Side-chain swaps in a nanobody against the HigA antitoxin

The target was a HigA family addiction module antitoxin from Parasphingopyxis, possibly a single domain of it.

Target sequence: MSNSILAGLQPMHPGEFLRETVLPGLDESMTGIASALGLSRQSLYQIVNEKRPVTPRVALRLAKAFGNSAEFWLDMQARYDLAIEREEDAEGLARVRALAA

Starting nanobody, numbered sequentially rather than by an antibody scheme: QVQLQESGGGLVQAGGSLRLSCAASAAIPNIYYVGWYRQAPGKERAAAAAATGNGKARAADSVKGRFTISRDNAKNTVYLQMNSLKPEDTAVYYCAALMFTGSISFYWGQGTQVTVSS

All structures and binding effects described here were computed, and none is an experimental finding.

The first candidate was Y33W, in CDR1, where the binder's Tyr33 lay against the target's Ile5, Leu6 and Met12. The predicted affinity with Y33W exceeded that of the starting design, and the swap was kept. Tryptophan held those contacts and added the target's Leu9, so its larger ring probably covered this hydrophobic loop more fully.

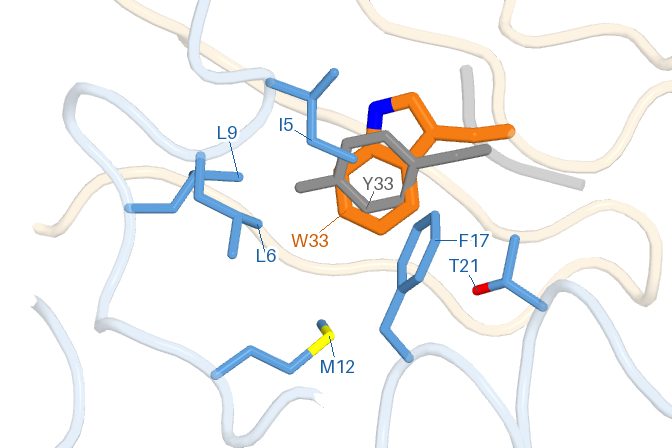
Y33W beside Ile5, Leu6, Leu9 and Met12, with the old side chain gray, the new one orange and target residues blue. The close-ups each come from a single predicted structure, whose polar contacts are dashed; the text follows the consensus of the predictions, so the two can differ.

W33Q replaced the new tryptophan, which touched the target's Ile5, Leu6, Leu9 and Met12. The prediction marked this swap as affinity-reducing, so Trp33 stayed. Glutamine only grazed the loop, the binder shifted, and its Ile104 lost a backbone hydrogen bond to the target's Phe66. A smaller, polar side chain seemed a poor match for this greasy surface.

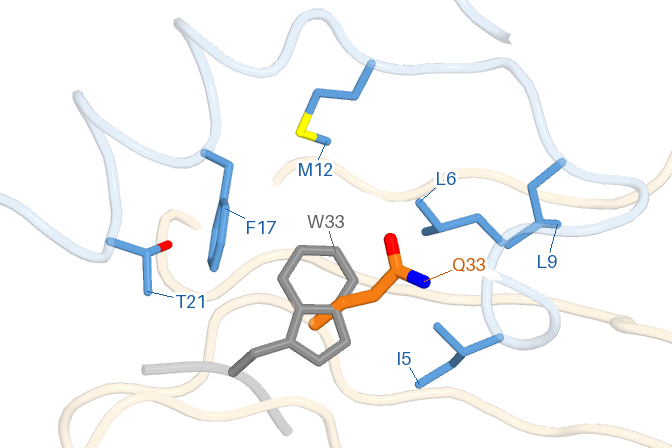
W33Q with the target's Ile5, Leu6, Leu9 and Met12.

In CDR3, F100L changed a phenylalanine that only brushed the target's Phe66. As modeled, it appeared to leave binding unaffected, and it was not adopted. Leucine made a similarly faint contact with the target's Leu26, suggesting that neither side chain contributed much in this design.

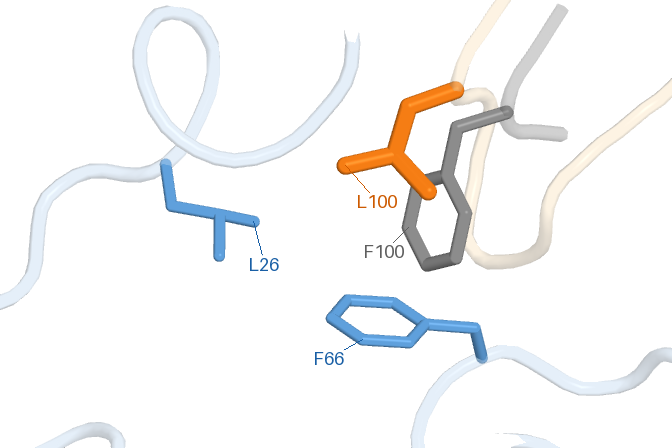
F100L near the target's Leu26 and Phe66.

F106V shortened a CDR3 residue that rested on the target's Ile5. The substitution was predicted to be neutral for affinity, and Phe106 remained. Valine still reached Ile5, which gained a contact with the binder's Leu98 and lost one with its Trp33. These small rearrangements may have balanced out.

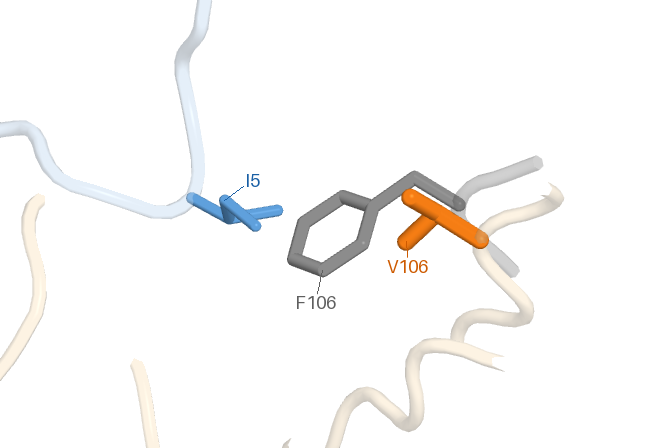
F106V beside the target's Ile5.

F106Y added a hydroxyl to the same ring next to the target's Ile5. When introduced into this binder, it had no clear effect on computed binding and was set aside. Tyrosine preserved the Ile5 contact, which apparently could be made by side chains of quite different sizes.

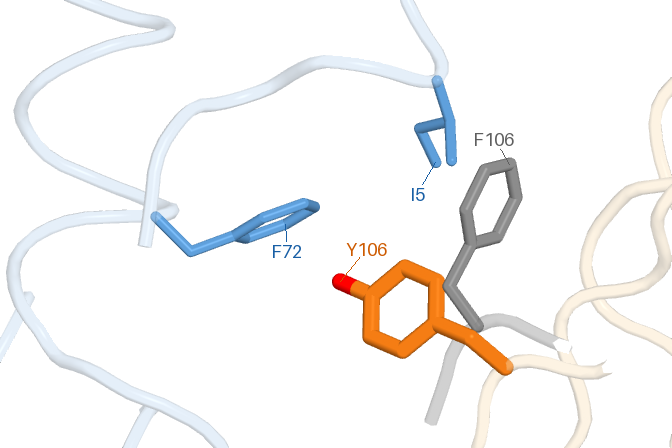
F106Y with the target's Ile5 and Phe72.

Back in CDR1, Y32P replaced a tyrosine lying against the target's helical residues Thr21 and Val22. Its modeled affinity exceeded that of the best design so far, and it was carried forward with Y33W. Proline touched only Thr21, while the binder's Phe100 settled against the target's Leu26 and Phe66. Proline restricts the backbone and may have steadied the loop bearing Trp33, though the contacts alone did not establish this.

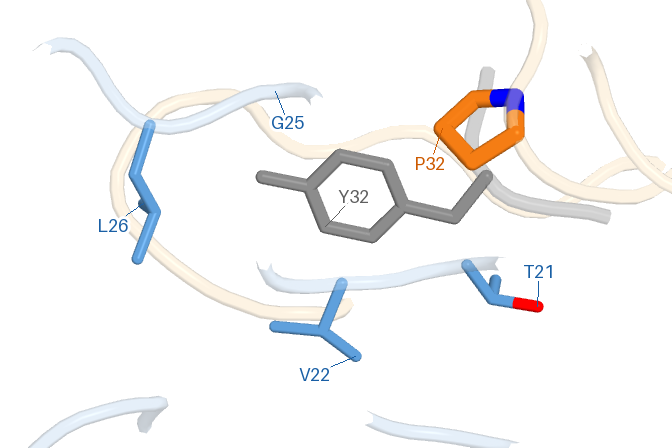
Y32P near the target's Thr21, Val22, Gly25 and Leu26.

N54V, in CDR2, removed an asparagine that hydrogen-bonded to the target's Glu20. The swap was classed as affinity-neutral in the prediction and was not kept. Valine leaned on the target's Pro24, and the binder's Lys56 formed a salt bridge with Glu20, perhaps compensating for the lost bond.

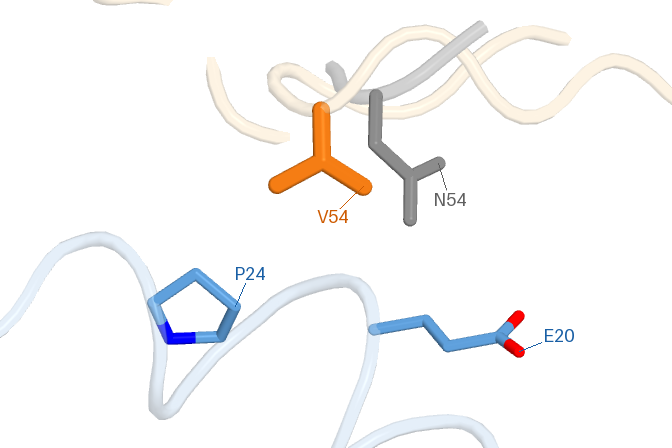
N54V with the target's Glu20 and Pro24.

K56I replaced the CDR2 lysine that formed a salt bridge with the target's Glu16. In the model, binding appeared essentially unchanged, so Lys56 stayed. Isoleucine lay against the target's Glu20 instead. The bridge was probably worth little overall, as often happens when charges must give up water to pair.

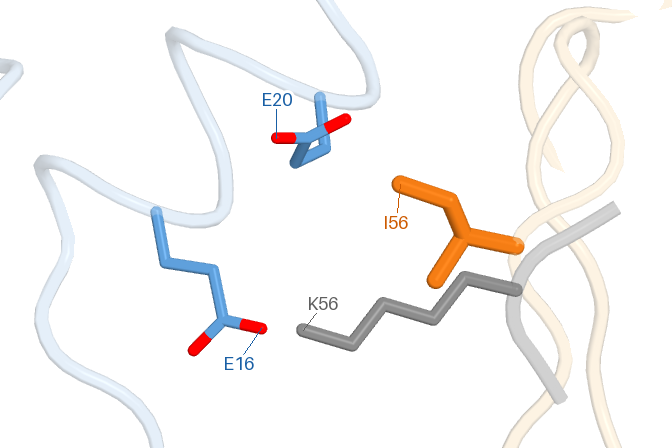
K56I beside the target's Glu16 and Glu20.

T101V altered a CDR3 threonine with no lasting target contact. The substitution was computed to be neutral and was left behind. Valine found no steady partner either, which likely explained the indifference. The binder's Asn54 lost its hydrogen bond to the target's Glu20 at no evident cost.

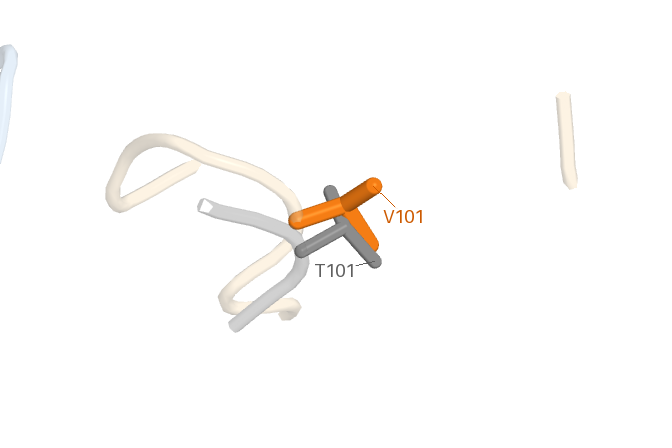
T101V, with no target residue close enough to be drawn.

R58Y changed a CDR2 arginine that lay across the target's Leu9 and Met12 and formed a salt bridge with its Glu16. Introduced into this binder, it improved predicted binding and joined Y32P+Y33W. Tyrosine kept both hydrophobic contacts, and it both pressed against Glu16 and hydrogen-bonded to it. A ring tipped with a hydroxyl plausibly suited this border between nonpolar loop and acidic helix. Elsewhere, the binder's Phe100 moved from the target's Leu26 and Phe66 to its Val22.

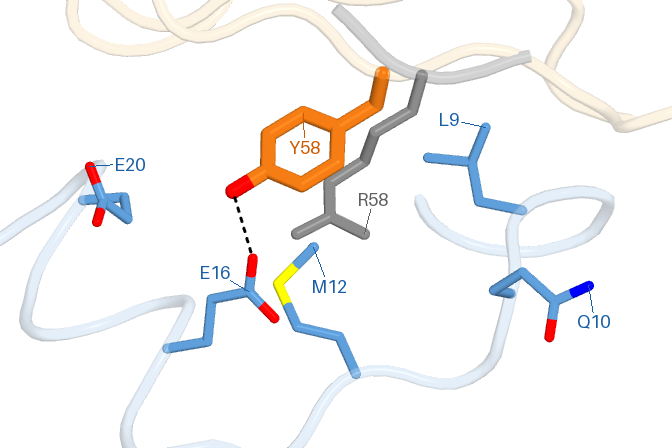
R58Y with the target's Leu9, Met12 and Glu16.

P32L exchanged the CDR1 proline, which touched the target's Thr21, for leucine. Its expected affinity trailed that of the best design so far, and Pro32 was retained. Leucine reached both Thr21 and Val22, as tyrosine had, while the binder's Phe100 was drawn off Val22 and its Phe106 lost the target's Phe72. Proline had now outdone both larger residues, suggesting that compactness or backbone shape mattered more here than added contact.

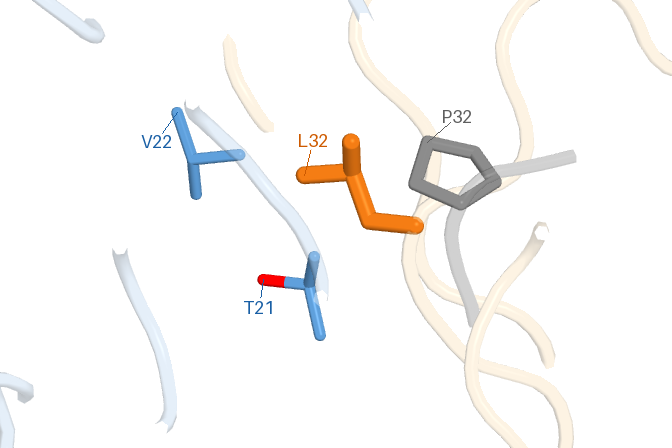
P32L beside the target's Thr21 and Val22.

F106I revisited the binder's Phe106, which by then touched the target's Phe72 as well as Ile5. The computed verdict was affinity-neutral, and phenylalanine stayed. Isoleucine held Ile5 but let go of Phe72. Every residue tried here had reached Ile5, so that contact may have been all the position needed.

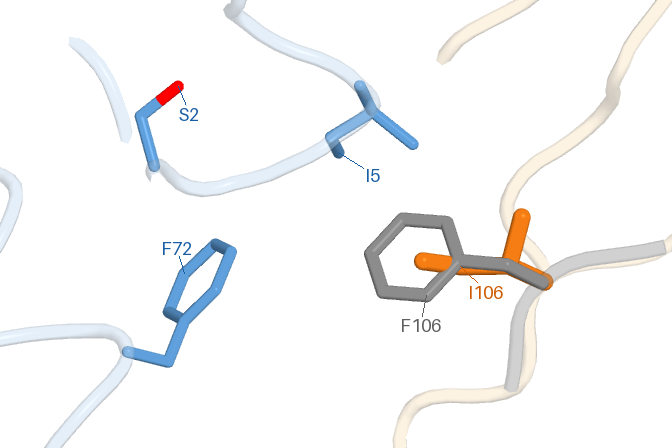
F106I near the target's Ser2, Ile5 and Phe72.

W33M replaced the CDR1 tryptophan, now nestled among the target's Leu6, Leu9, Met12, Phe17 and Thr21. As modeled, it appeared to impair binding severely and was discarded. Methionine retained only Leu6 and Thr21, and CDR3 lost contacts with the target's Asn68 and Phe72. Being hydrophobic was apparently not enough, since a thin, flexible chain could not span what the broad ring had covered.

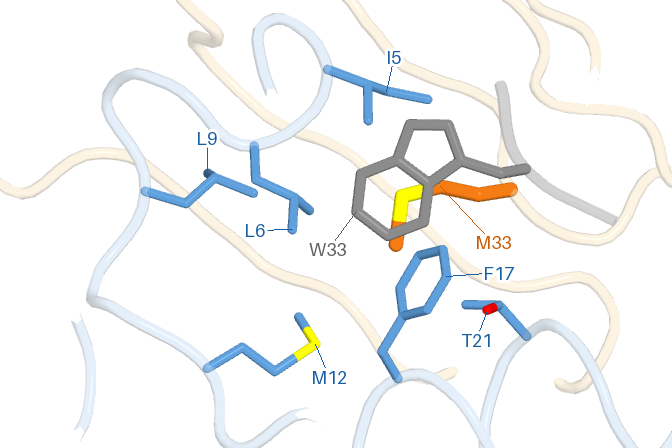
W33M with the target's Leu6, Leu9, Met12, Phe17 and Thr21.

T52K put lysine in place of a CDR2 threonine that sat against the target's Glu20. The substitution greatly reduced predicted affinity, so Thr52 remained. Lysine did form salt bridges with the target's Glu16 and Glu20, but the binder's Tyr58 and Lys56 lost their respective packing against those residues. The long, charged chain may have crowded its neighbors, a reminder that attractive new pairings can cost more than they return.

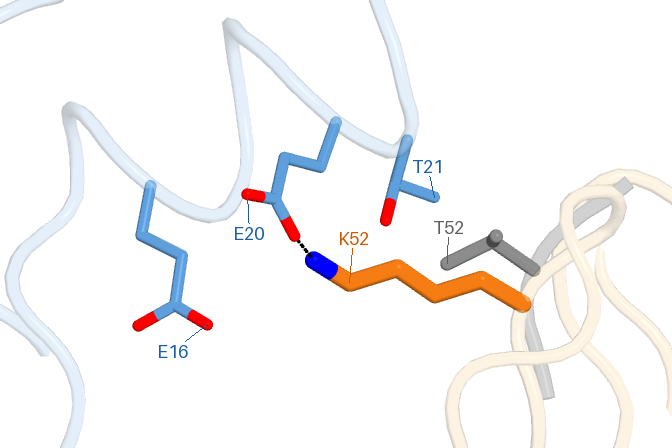
T52K beside the target's Glu16, Glu20 and Thr21.

W33I placed a branched side chain where the binder's tryptophan spanned the target's Leu6, Leu9, Met12, Phe17 and Thr21. In this binder, it sharply impaired modeled binding and was dropped. Isoleucine touched the target's Ile5, Met12 and Phe17, but the pose moved and the binder's framework residue Ala47 lost its backbone hydrogen bond with the target's Ala7. Together with tyrosine, glutamine and methionine, this pointed to a need for a large, flat ring.

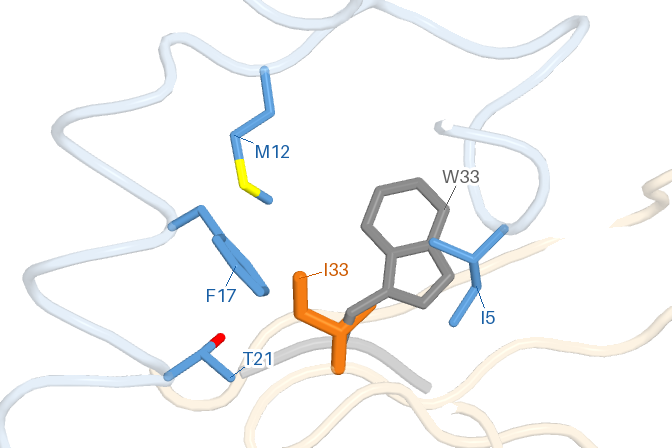
W33I with the target's Ile5, Met12, Phe17 and Thr21, the old binder laid onto the new pose.

Y58W enlarged the CDR2 tyrosine that contacted the target's Leu9 and Met12 and hydrogen-bonded to its Glu16. Predicted affinity fell far behind that of the best design so far, and Tyr58 stayed. Tryptophan instead touched and hydrogen-bonded to the target's Gln10. The binder shifted, and its Trp33 lost the target's Leu6, Phe17 and Thr21. The bulkier ring probably could not fit where tyrosine and arginine had, and so disturbed the neighboring anchor.

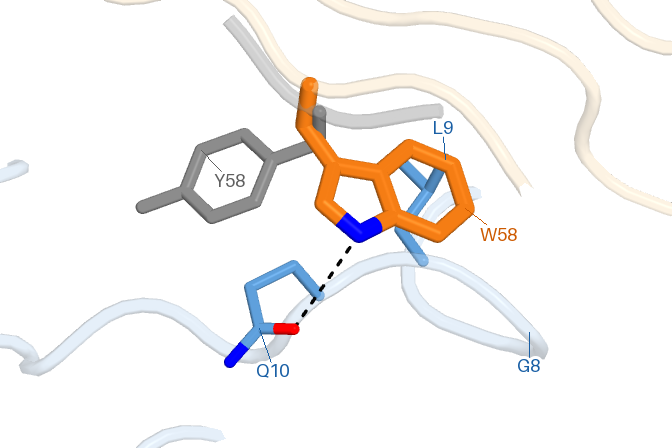
Y58W near the target's Gly8, Leu9 and Gln10, with the old binder overlaid on the new pose.

N54G removed a CDR2 side chain that now only skimmed the target's Glu20 and Pro24. The prediction labeled it affinity-neutral, and it was not taken up. Glycine made no persistent contact, which suggested that the asparagine had been contributing little.

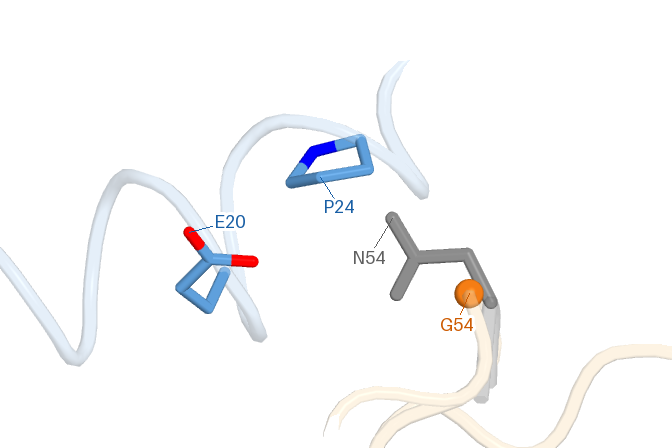
N54G near the target's Glu20 and Pro24.

N54F put a large ring in place of that same asparagine, at the fringe of the target's Glu20 and Pro24. The modeled swap appeared to leave binding as it was, and Asn54 remained. Phenylalanine lay against the target's Thr21, Pro24 and Gly25, yet the added contact brought no clear gain. With valine and glycine also tolerated, this looked like a permissive edge of the interface.

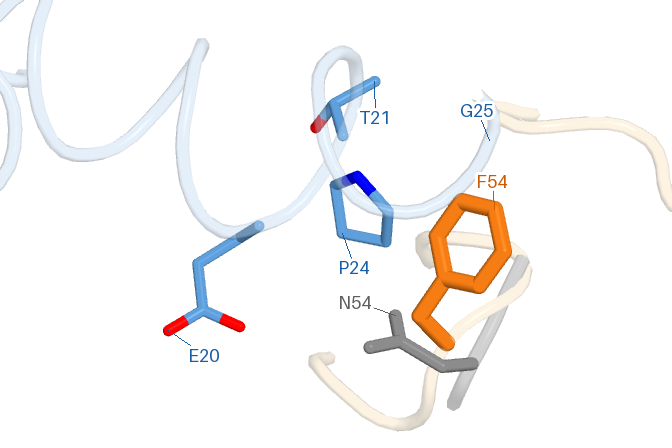
N54F with the target's Glu20, Thr21, Pro24 and Gly25.

S103R lengthened a CDR3 serine that rested against the target's Gly67. The substitution was neutral with respect to predicted affinity and was not kept. Arginine preserved the contact and added a hydrogen bond to the Gly67 backbone, a gain perhaps offset by the cost of ordering a long, flexible side chain.

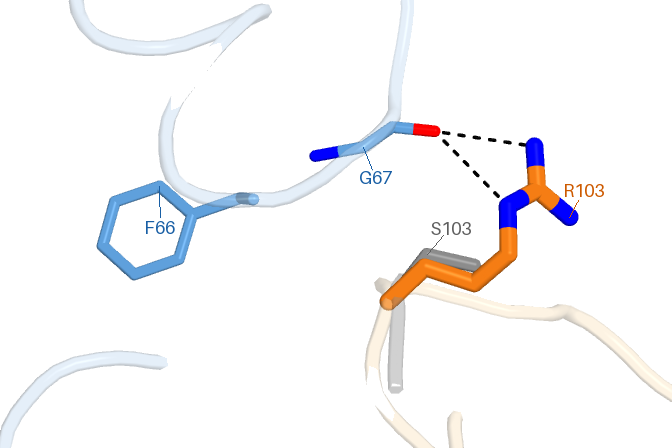
S103R beside the target's Phe66 and Gly67.

The best design overall was Y32P+Y33W+R58Y. It was predicted to bind far better than the starting nanobody, and its interface was modeled with confidence.

Final sequence: QVQLQESGGGLVQAGGSLRLSCAASAAIPNIPWVGWYRQAPGKERAAAAAATGNGKAYAADSVKGRFTISRDNAKNTVYLQMNSLKPEDTAVYYCAALMFTGSISFYWGQGTQVTVSS

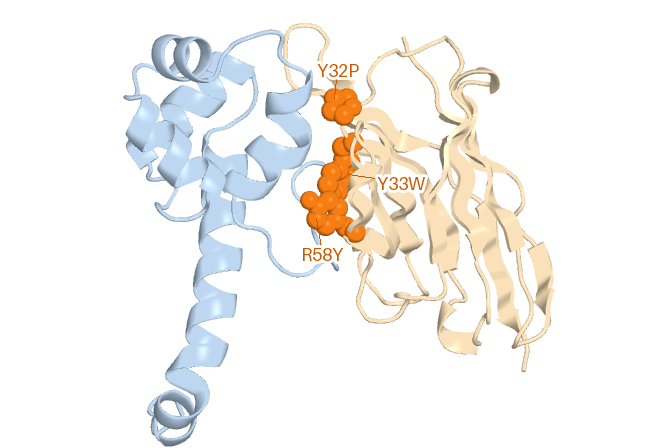
The whole final complex, with the target pale blue, the binder pale orange and the side chains of Y32P+Y33W+R58Y as orange spheres.

The predictions favored a binder that covered the target's hydrophobic patch around Leu6, Leu9, Met12 and Phe17 with well-fitted aromatic rings. Binder position 33 did best with tryptophan, position 58 with a tyrosine that also hydrogen-bonded to the target's Glu16, and position 32 with a compact, rigid proline. Around these, the binder's Tyr37, Ala47 and Ile104 hydrogen-bonded to the target's backbone at Ile5, Ala7 and Phe66, and its Asp61 bonded to the target's Gln10, although no swap tested their importance.

The predictions disfavored smaller or nonaromatic residues at binder position 33, tryptophan at 58, leucine or tyrosine at 32, and lysine in place of the small Thr52. Positions 54, 56, 100, 101, 103 and 106 tolerated the swaps tried without clear benefit. In these models, a close fit at the hydrophobic patch appeared to count for more than extra salt bridges or contacts at the rim.